Reshaping a nanobody against a Pseudovibrio thioesterase superfamily protein

The target, a thioesterase superfamily protein from Pseudovibrio or one domain of it: MAVSKSDLEKYASVTTDKLRYCDADSQGHVNNAVFSTFLETGRTELFIHEKLNLFTKTSGFALANLNMDFLRPVFWPGEVQIYTGISKIGGSSLELHQLVIQNNEIAASAKTTMVQIDLTTNKAKKFTDDIRQELSNYLL

The starting nanobody: QVQLQESGGGLVQAGGSLRLSCAASGNISGIRSMGWYRQAPGKEREFVAGINDSRTNYADSVKGRFTISRDNAKNTVYLQMNSLKPEDTAVYYCAAFQPRKNERYWGQGTQVTVSS

In silico complex, binder last:
Amino acid sequence: MAVSKSDLEKYASVTTDKLRYCDADSQGHVNNAVFSTFLETGRTELFIHEKLNLFTKTSGFALANLNMDFLRPVFWPGEVQIYTGISKIGGSSLELHQLVIQNNEIAASAKTTMVQIDLTTNKAKKFTDDIRQELSNYLL
Amino acid sequence: QVQLQESGGGLVQAGGSLRLSCAASGNISGIRSMGWYRQAPGKEREFVAGINDSRTNYADSVKGRFTISRDNAKNTVYLQMNSLKPEDTAVYYCAAFQPRKNERYWGQGTQVTVSS
């Protein structure tokens, strides 16, 4: 499951997360539940980045679906890198592909669906055509 | 640090065709997305067509008439413009985008004029 640097450079966001002692079991294996926290950190970095400043202060995103494959254990001590990229642009949703990597090996691969929400109505909010065209520059 | 050079603009009658070229040079590492924008006098610059690897995207106003393609060996992107209309008259700008660094580069533009 080694990945090339050129493949990883296609992802719009990369985040490093340092592992905590409490994240692991007695054998040093990071608990599976913690992987969802790694993915959330990655998504937060993508949506908080000023590079996606096409979104308004009244727009937010909600997690609608998370499908994750656990491919290799993650070991404490150390760190992981979380790669986050856009794989599909829907009407009001983004499908993301996320990788959790330790020591240049893919430990987890996830398909994440985020839905744009109007924060004043709490309902799904469609992307405008201009925003959809700008998001296309970030596609994997 | 990235240079984009457009060519192929000119004057053409309505219904005609033109082919624009944009050659990229300099520090082009990490550039995956390239495309074309246009700006008519007194209007905002608008998206026309883009290419990211093999995926293409078009503004609704040009779908079916314009085709974007890329020669990766030459770091050159092309815009084939068919069935041109007077409303296609604009300065056409080549753009390149580096998503990791959130950097966008522009060419100097090439004039396209479509007479009726």

The site brought together target residues L8 to V14, a loop around H49 and K51, and a helix carrying Q133, N137 and Y138 that ran into the terminal L139 and L140. Numbering is sequential along each chain and follows no antibody scheme. All structures and binding outcomes here were predicted by computer, and none was measured. At each step, a script swapped one or more nanobody residues in the current lead, the best design up to that point.

The first step combined S33A in CDR1, N57H in CDR2 and R104L in CDR3, and predicted binding trailed that of the starting design. Binder S33 had hydrogen-bonded to target N137, N57 had grazed target Q133 and S136, and R104 had formed a salt bridge with target E134. Alanine and leucine cannot make those polar bonds, but the variant could not be placed reliably, and no single swap could be blamed.

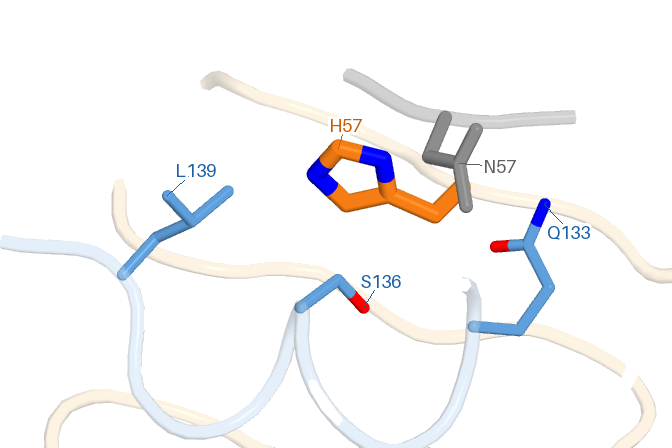
N57H near target Q133, S136 and L139, with the old side chain in gray, the new one in orange and target residues in blue. Each close-up shows one of several predicted models, with close polar atoms joined by dashes; the text counts only contacts that most of the models share.

Under R32N in CDR1, modelled binding was essentially unaffected. Like the arginine, the asparagine rested against target K10 and bonded to the backbone of target L139, and it added a bond to the backbone of target N137. Elsewhere, binder S29 gained a hydrogen bond to target E9 while binder S33 lost its bond to target N137, so gains and losses may have cancelled. The swap was not kept.

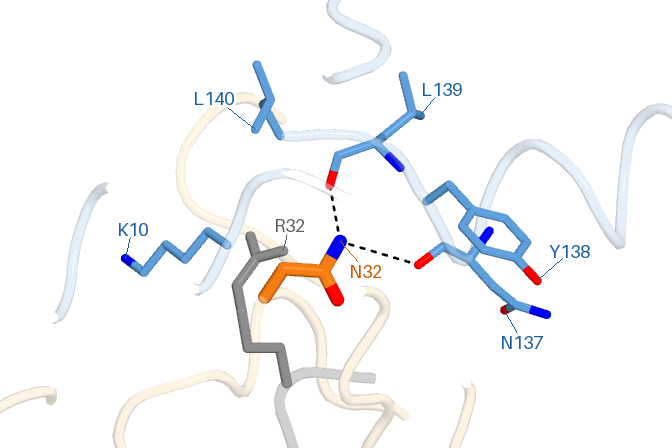
R32N with target K10 and N137 to L140.

F97S in CDR3 left the predicted stability of the complex about unchanged and was not adopted. The phenylalanine had lain against target N137 and Y138, a surface that serine is too small to cover in the same way. With no dependable pose for the variant, its apparent tolerance of this loss went unexplained.

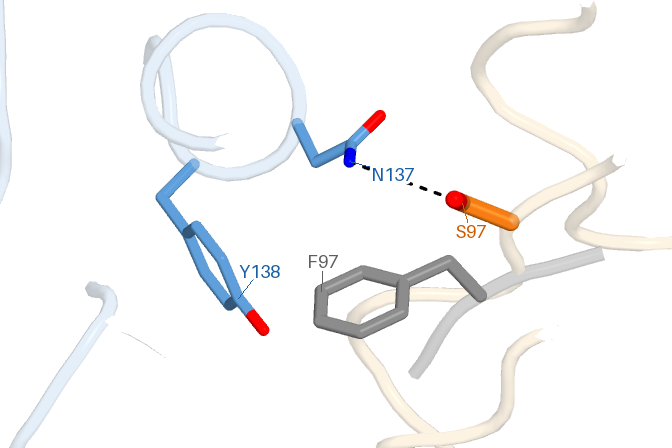
F97S beside target N137 and Y138.

F97Y, at the same position, gave a worse predicted binder. Tyrosine keeps the ring but adds a hydroxyl, which needs room and a polar partner. That may have been awkward near target N137 and Y138, although the variant's placement was too uncertain to tell.

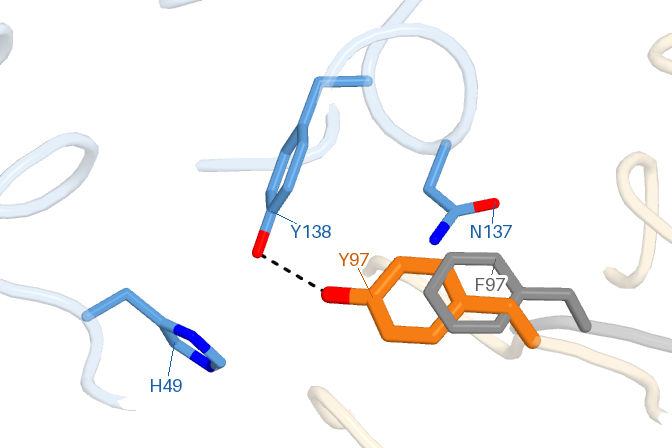
F97Y with target H49, N137 and Y138.

With R104L alone, the modelled complex seemed more loosely bound. No trustworthy pose emerged, but leucine could not have kept the arginine's salt bridge to target E134, and losing a positive charge near that acid was a plausible cost.

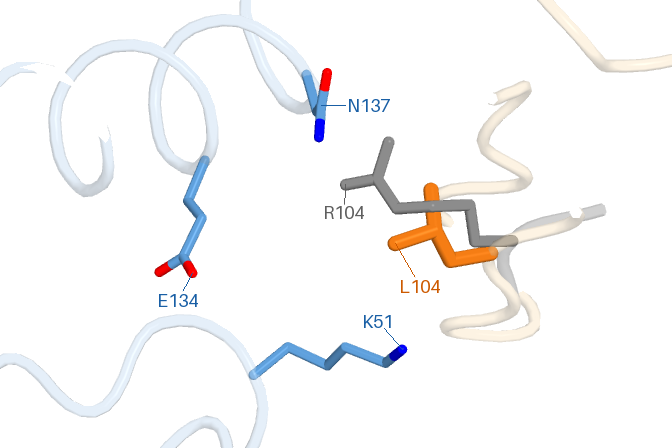
R104L with target K51, E134 and N137.

The P99V variant, altered in CDR3, was expected to bind about as strongly as the starting design. The proline had sat against target Y138 and hydrogen-bonded through its backbone to target K51. Valine kept the contact with the tyrosine and added one with target A12 but lost the hydrogen bond, perhaps an even trade. The starting design remained the current lead.

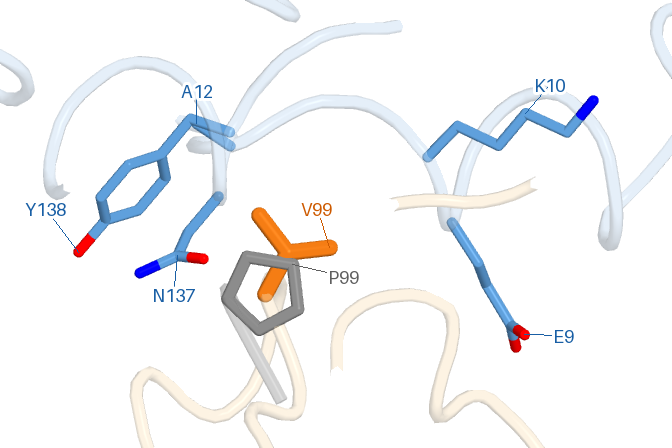
P99V with target A12, N137 and Y138.

N57L in CDR2 was predicted to strengthen binding. Where asparagine had only brushed the target helix, leucine settled against target Q133, whose side chain offers a short nonpolar stretch. In the binder framework, Y37 gained a hydrogen bond to that glutamine, and D60 no longer sat close to the like charge of target D129. Either the packing or these wider shifts could have helped, and the variant became the current lead.

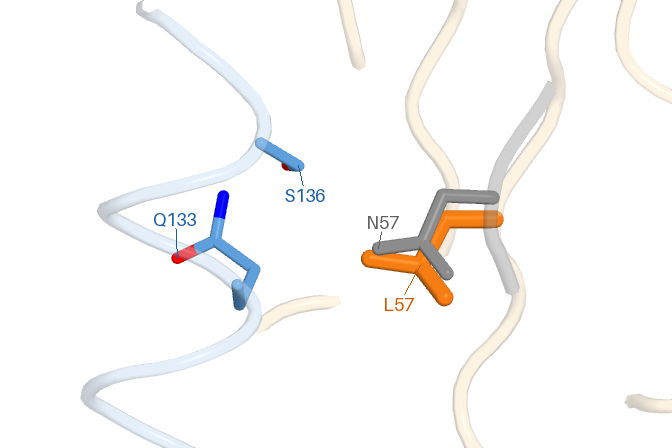
N57L beside target Q133 and S136.

The next step combined R32N with N102H and R104K in CDR3, and computed binding surpassed that of the current lead. Binder N32 removed a positive charge from beside target K10 and bonded to the backbone of target N137 and L139. H102 kept the asparagine's contact with target K51 and hydrogen bond to target Y138, and also packed against that tyrosine. K104 gave up the salt bridge to target E134 but stayed positive.

Elsewhere, binder D53 paired with target K10 and binder S29 bonded to target E9, while some contacts lapsed, including the packing of binder L57. A better charge balance around target K10 was one possible cause, though R32N alone had made little difference earlier. All three swaps were carried forward.

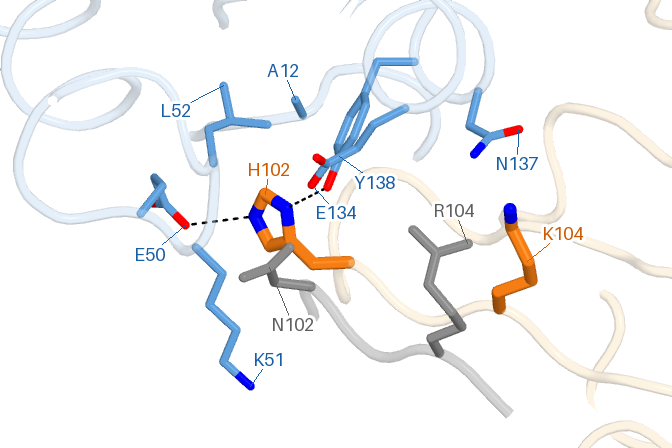
N102H and R104K with target K51, E134, N137 and Y138.

Under P99A and E103T, both in CDR3, predicted binding was better. Alanine kept the proline's contacts with target A12 and Y138 but not with target K10. Threonine just reached target K51, where the glutamate had made no lasting contact. Binder N32 traded its bond to the backbone of target N137 for bonds to the backbone of target K10 and Y138, while binder N52 and R55 lost interactions with target L139. Removing the rigid proline may have let the loops resettle, but P99V had brought no gain earlier, and neither of these swaps was tested alone. Both joined the current lead.

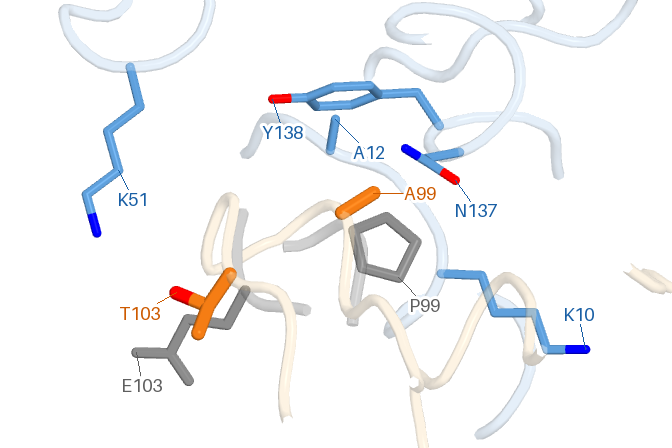
P99A and E103T with target K10, A12, K51 and Y138.

Together, F97Y and K101Y in CDR3 were predicted to destabilize the complex greatly. Y97 hydrogen-bonded to target N137 but lost the phenylalanine's packing against target Y138, and binder N32 lost its bond to that residue's backbone. Y101 found no steady partner, where lysine had skimmed target K51. The result agreed with the earlier setback for F97Y, though the second swap may have added to it. A new hydrogen bond need not repay disturbed packing.

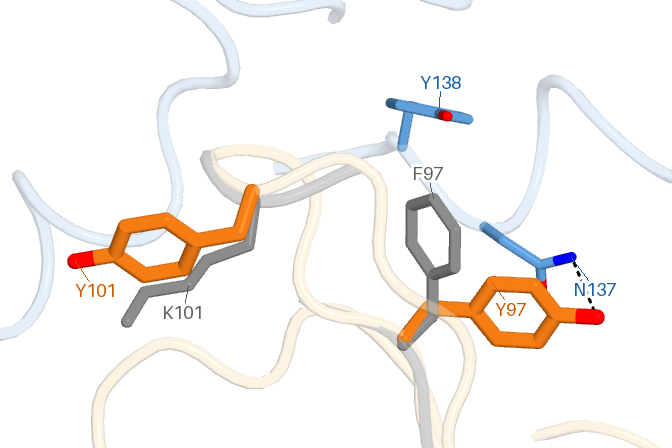
F97Y and K101Y with target N137 and Y138.

S29H in CDR1, with T103V and K104R in CDR3, made a worse binder in the prediction. Histidine leaned on target S6 in place of the serine's hydrogen bond to target E9, and valine lost the threonine's faint contact with target K51. Arginine restored the salt bridge to target E134, yet that was not enough to carry the combination. The lost serine bond was a reasonable suspect, though an unproven one.

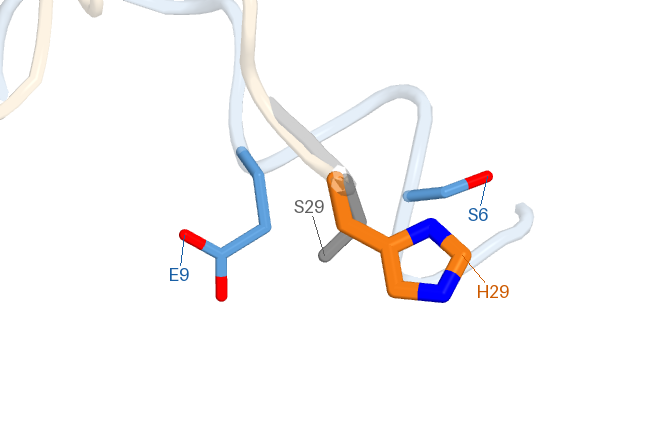
S29H with target S6 and E9.

With I31F, R55S and A99L, one in each CDR, the modelled complex seemed far more loosely bound. Binder I31 and R55 had lightly touched target K10 and L139 respectively, and their replacements held no steady contact. L99 reached more of the target than alanine had, adding K10 and Y11. However, binder N32 lost its hold on target K10, and binder S29 its bond to target E9. The leucine may have crowded CDR1 away from this stretch, but the other swaps could also have been responsible.

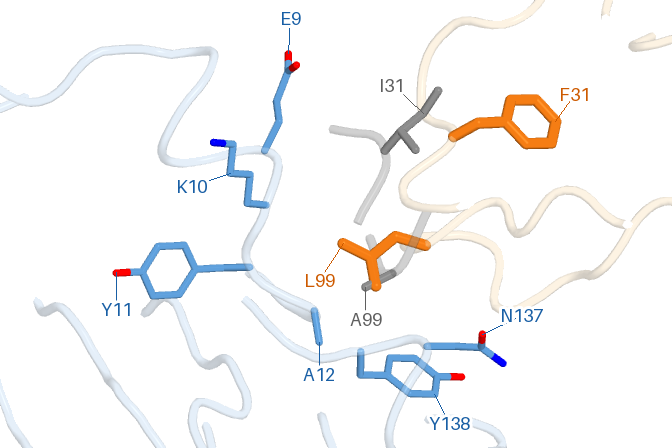
A99L and I31F with target E9 to A12, N137 and Y138.

The L57S variant was expected to bind about as strongly as the current lead. By this stage the leucine only grazed target Q133, so serine, which made no lasting contact, probably had little to lose. A residue that helped in one background can matter less after other swaps. Leucine stayed.

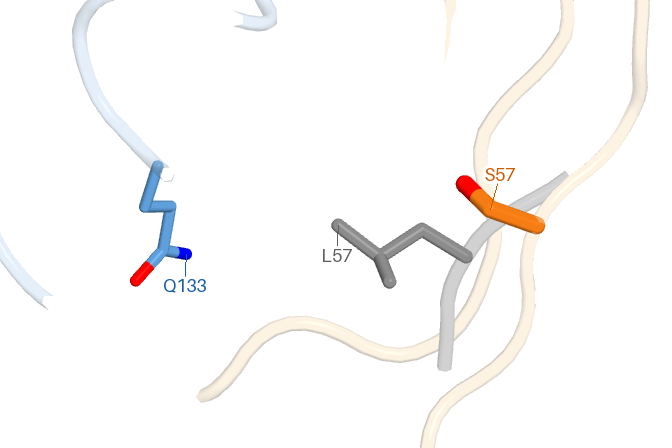
L57S beside target Q133.

Predicted binding by the R100N variant fell behind that of the current lead. This CDR3 arginine had hydrogen-bonded to the backbone of target L8 and Y11 and lain against target V14, whereas asparagine bonded only to the backbone of target E9. Arginine's length and its broad, hydrogen-donating tip probably suited these backbone groups better than a short amide did.

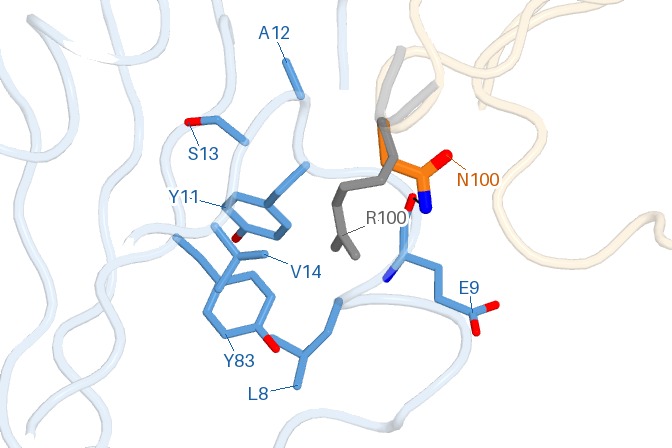
R100N with target L8, E9, Y11 and V14.

Under N32D and R100P, computed binding was far worse, and the variant could not be positioned with confidence. Both original residues had bonded to the target backbone. An aspartate side chain cannot donate hydrogen bonds as asparagine does, and proline has neither arginine's reach nor its donors. The pair plausibly removed anchors in CDR1 and CDR3 at once.

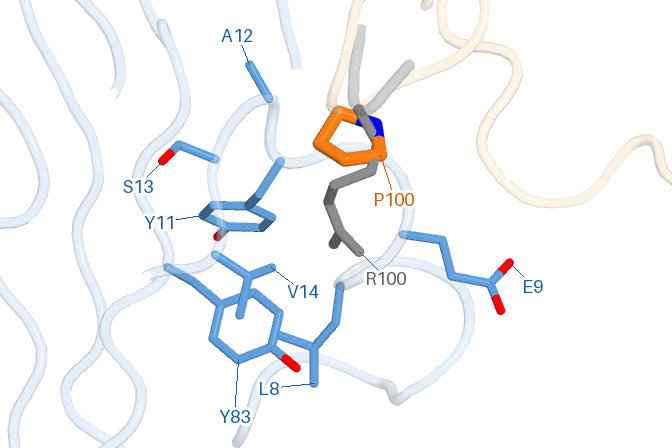
R100P, laid onto the earlier design's pose, with target L8, Y11 and V14.

S54D in CDR2 was predicted to stabilize the complex. The serine had just reached target L140 and the aspartate had no steady target partner, so direct contacts did not explain the gain. The effect may have been indirect, since binder S33, Y37 and N52 regained hydrogen bonds to target N137, Q133 and the L139 backbone respectively, although binder D53 lost its salt bridge to target K10. This variant became the current lead.

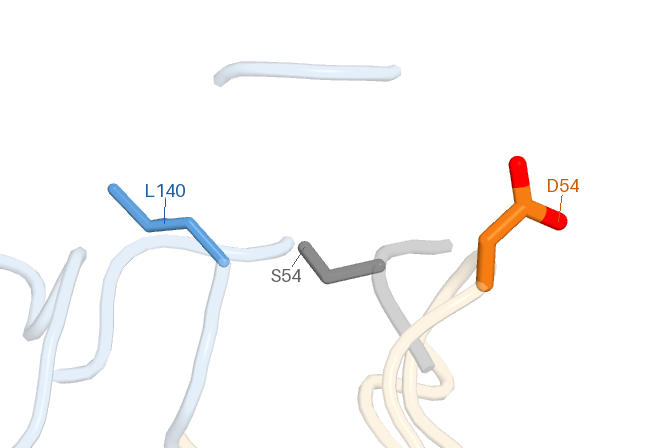
S54D beside target L140.

R55K, next along CDR2, brought no real change in predicted binding and was not kept. Arginine had bonded to the backbone of target S87 and L140 and rested on target L139, while lysine scarcely reached target S87. A new salt bridge from binder K104 to target E134 may have offset those losses.

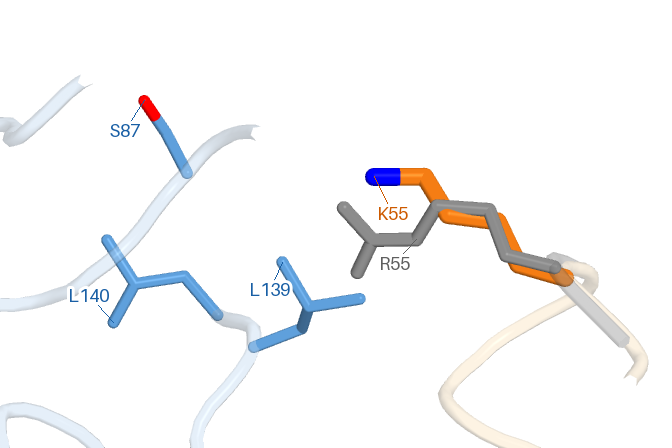
R55K with target S87, L139 and L140.

The best design overall carried R32N, S54D, N57L, P99A, N102H, E103T and R104K. Its interface was modelled with confidence, and it was predicted to bind far better than the starting nanobody.

Its sequence: QVQLQESGGGLVQAGGSLRLSCAASGNISGINSMGWYRQAPGKEREFVAGINDDRTLYADSVKGRFTISRDNAKNTVYLQMNSLKPEDTAVYYCAAFQARKHTKYWGQGTQVTVSS

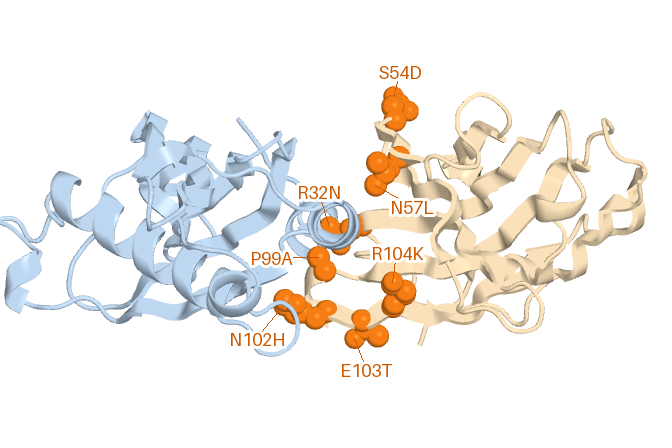
The whole final complex, with the target in pale blue, the binder in pale orange and side chains that differ from the start as orange spheres.

Overall, the predictions favored a binder that hydrogen-bonded to the backbone near both ends of the target chain and packed around target Y138. The backbone was best served by a neutral amide at binder position 32 and a long arginine at 100, supported by binder N52 and R55. Around target Y138, the favored binder residues were phenylalanine at 97, a compact alanine at 99 and histidine at 102, although serine at 97 and valine at 99 were tolerated in the starting design. Binder S29, S33 and Y37 supplied hydrogen bonds to target E9, N137 and Q133, and binder F47 and L57 packed against that glutamine. Aspartate at binder position 54 helped without a steady contact, while 55 accepted lysine and 57 eventually accepted serine.

The predictions argued against tyrosine at binder position 97, a short side chain at 100 and leucine in place of the positive residue at 104. More tentatively, because these swaps came only in combinations, they also disfavored histidine at 29, aspartate at 32 and leucine at 99.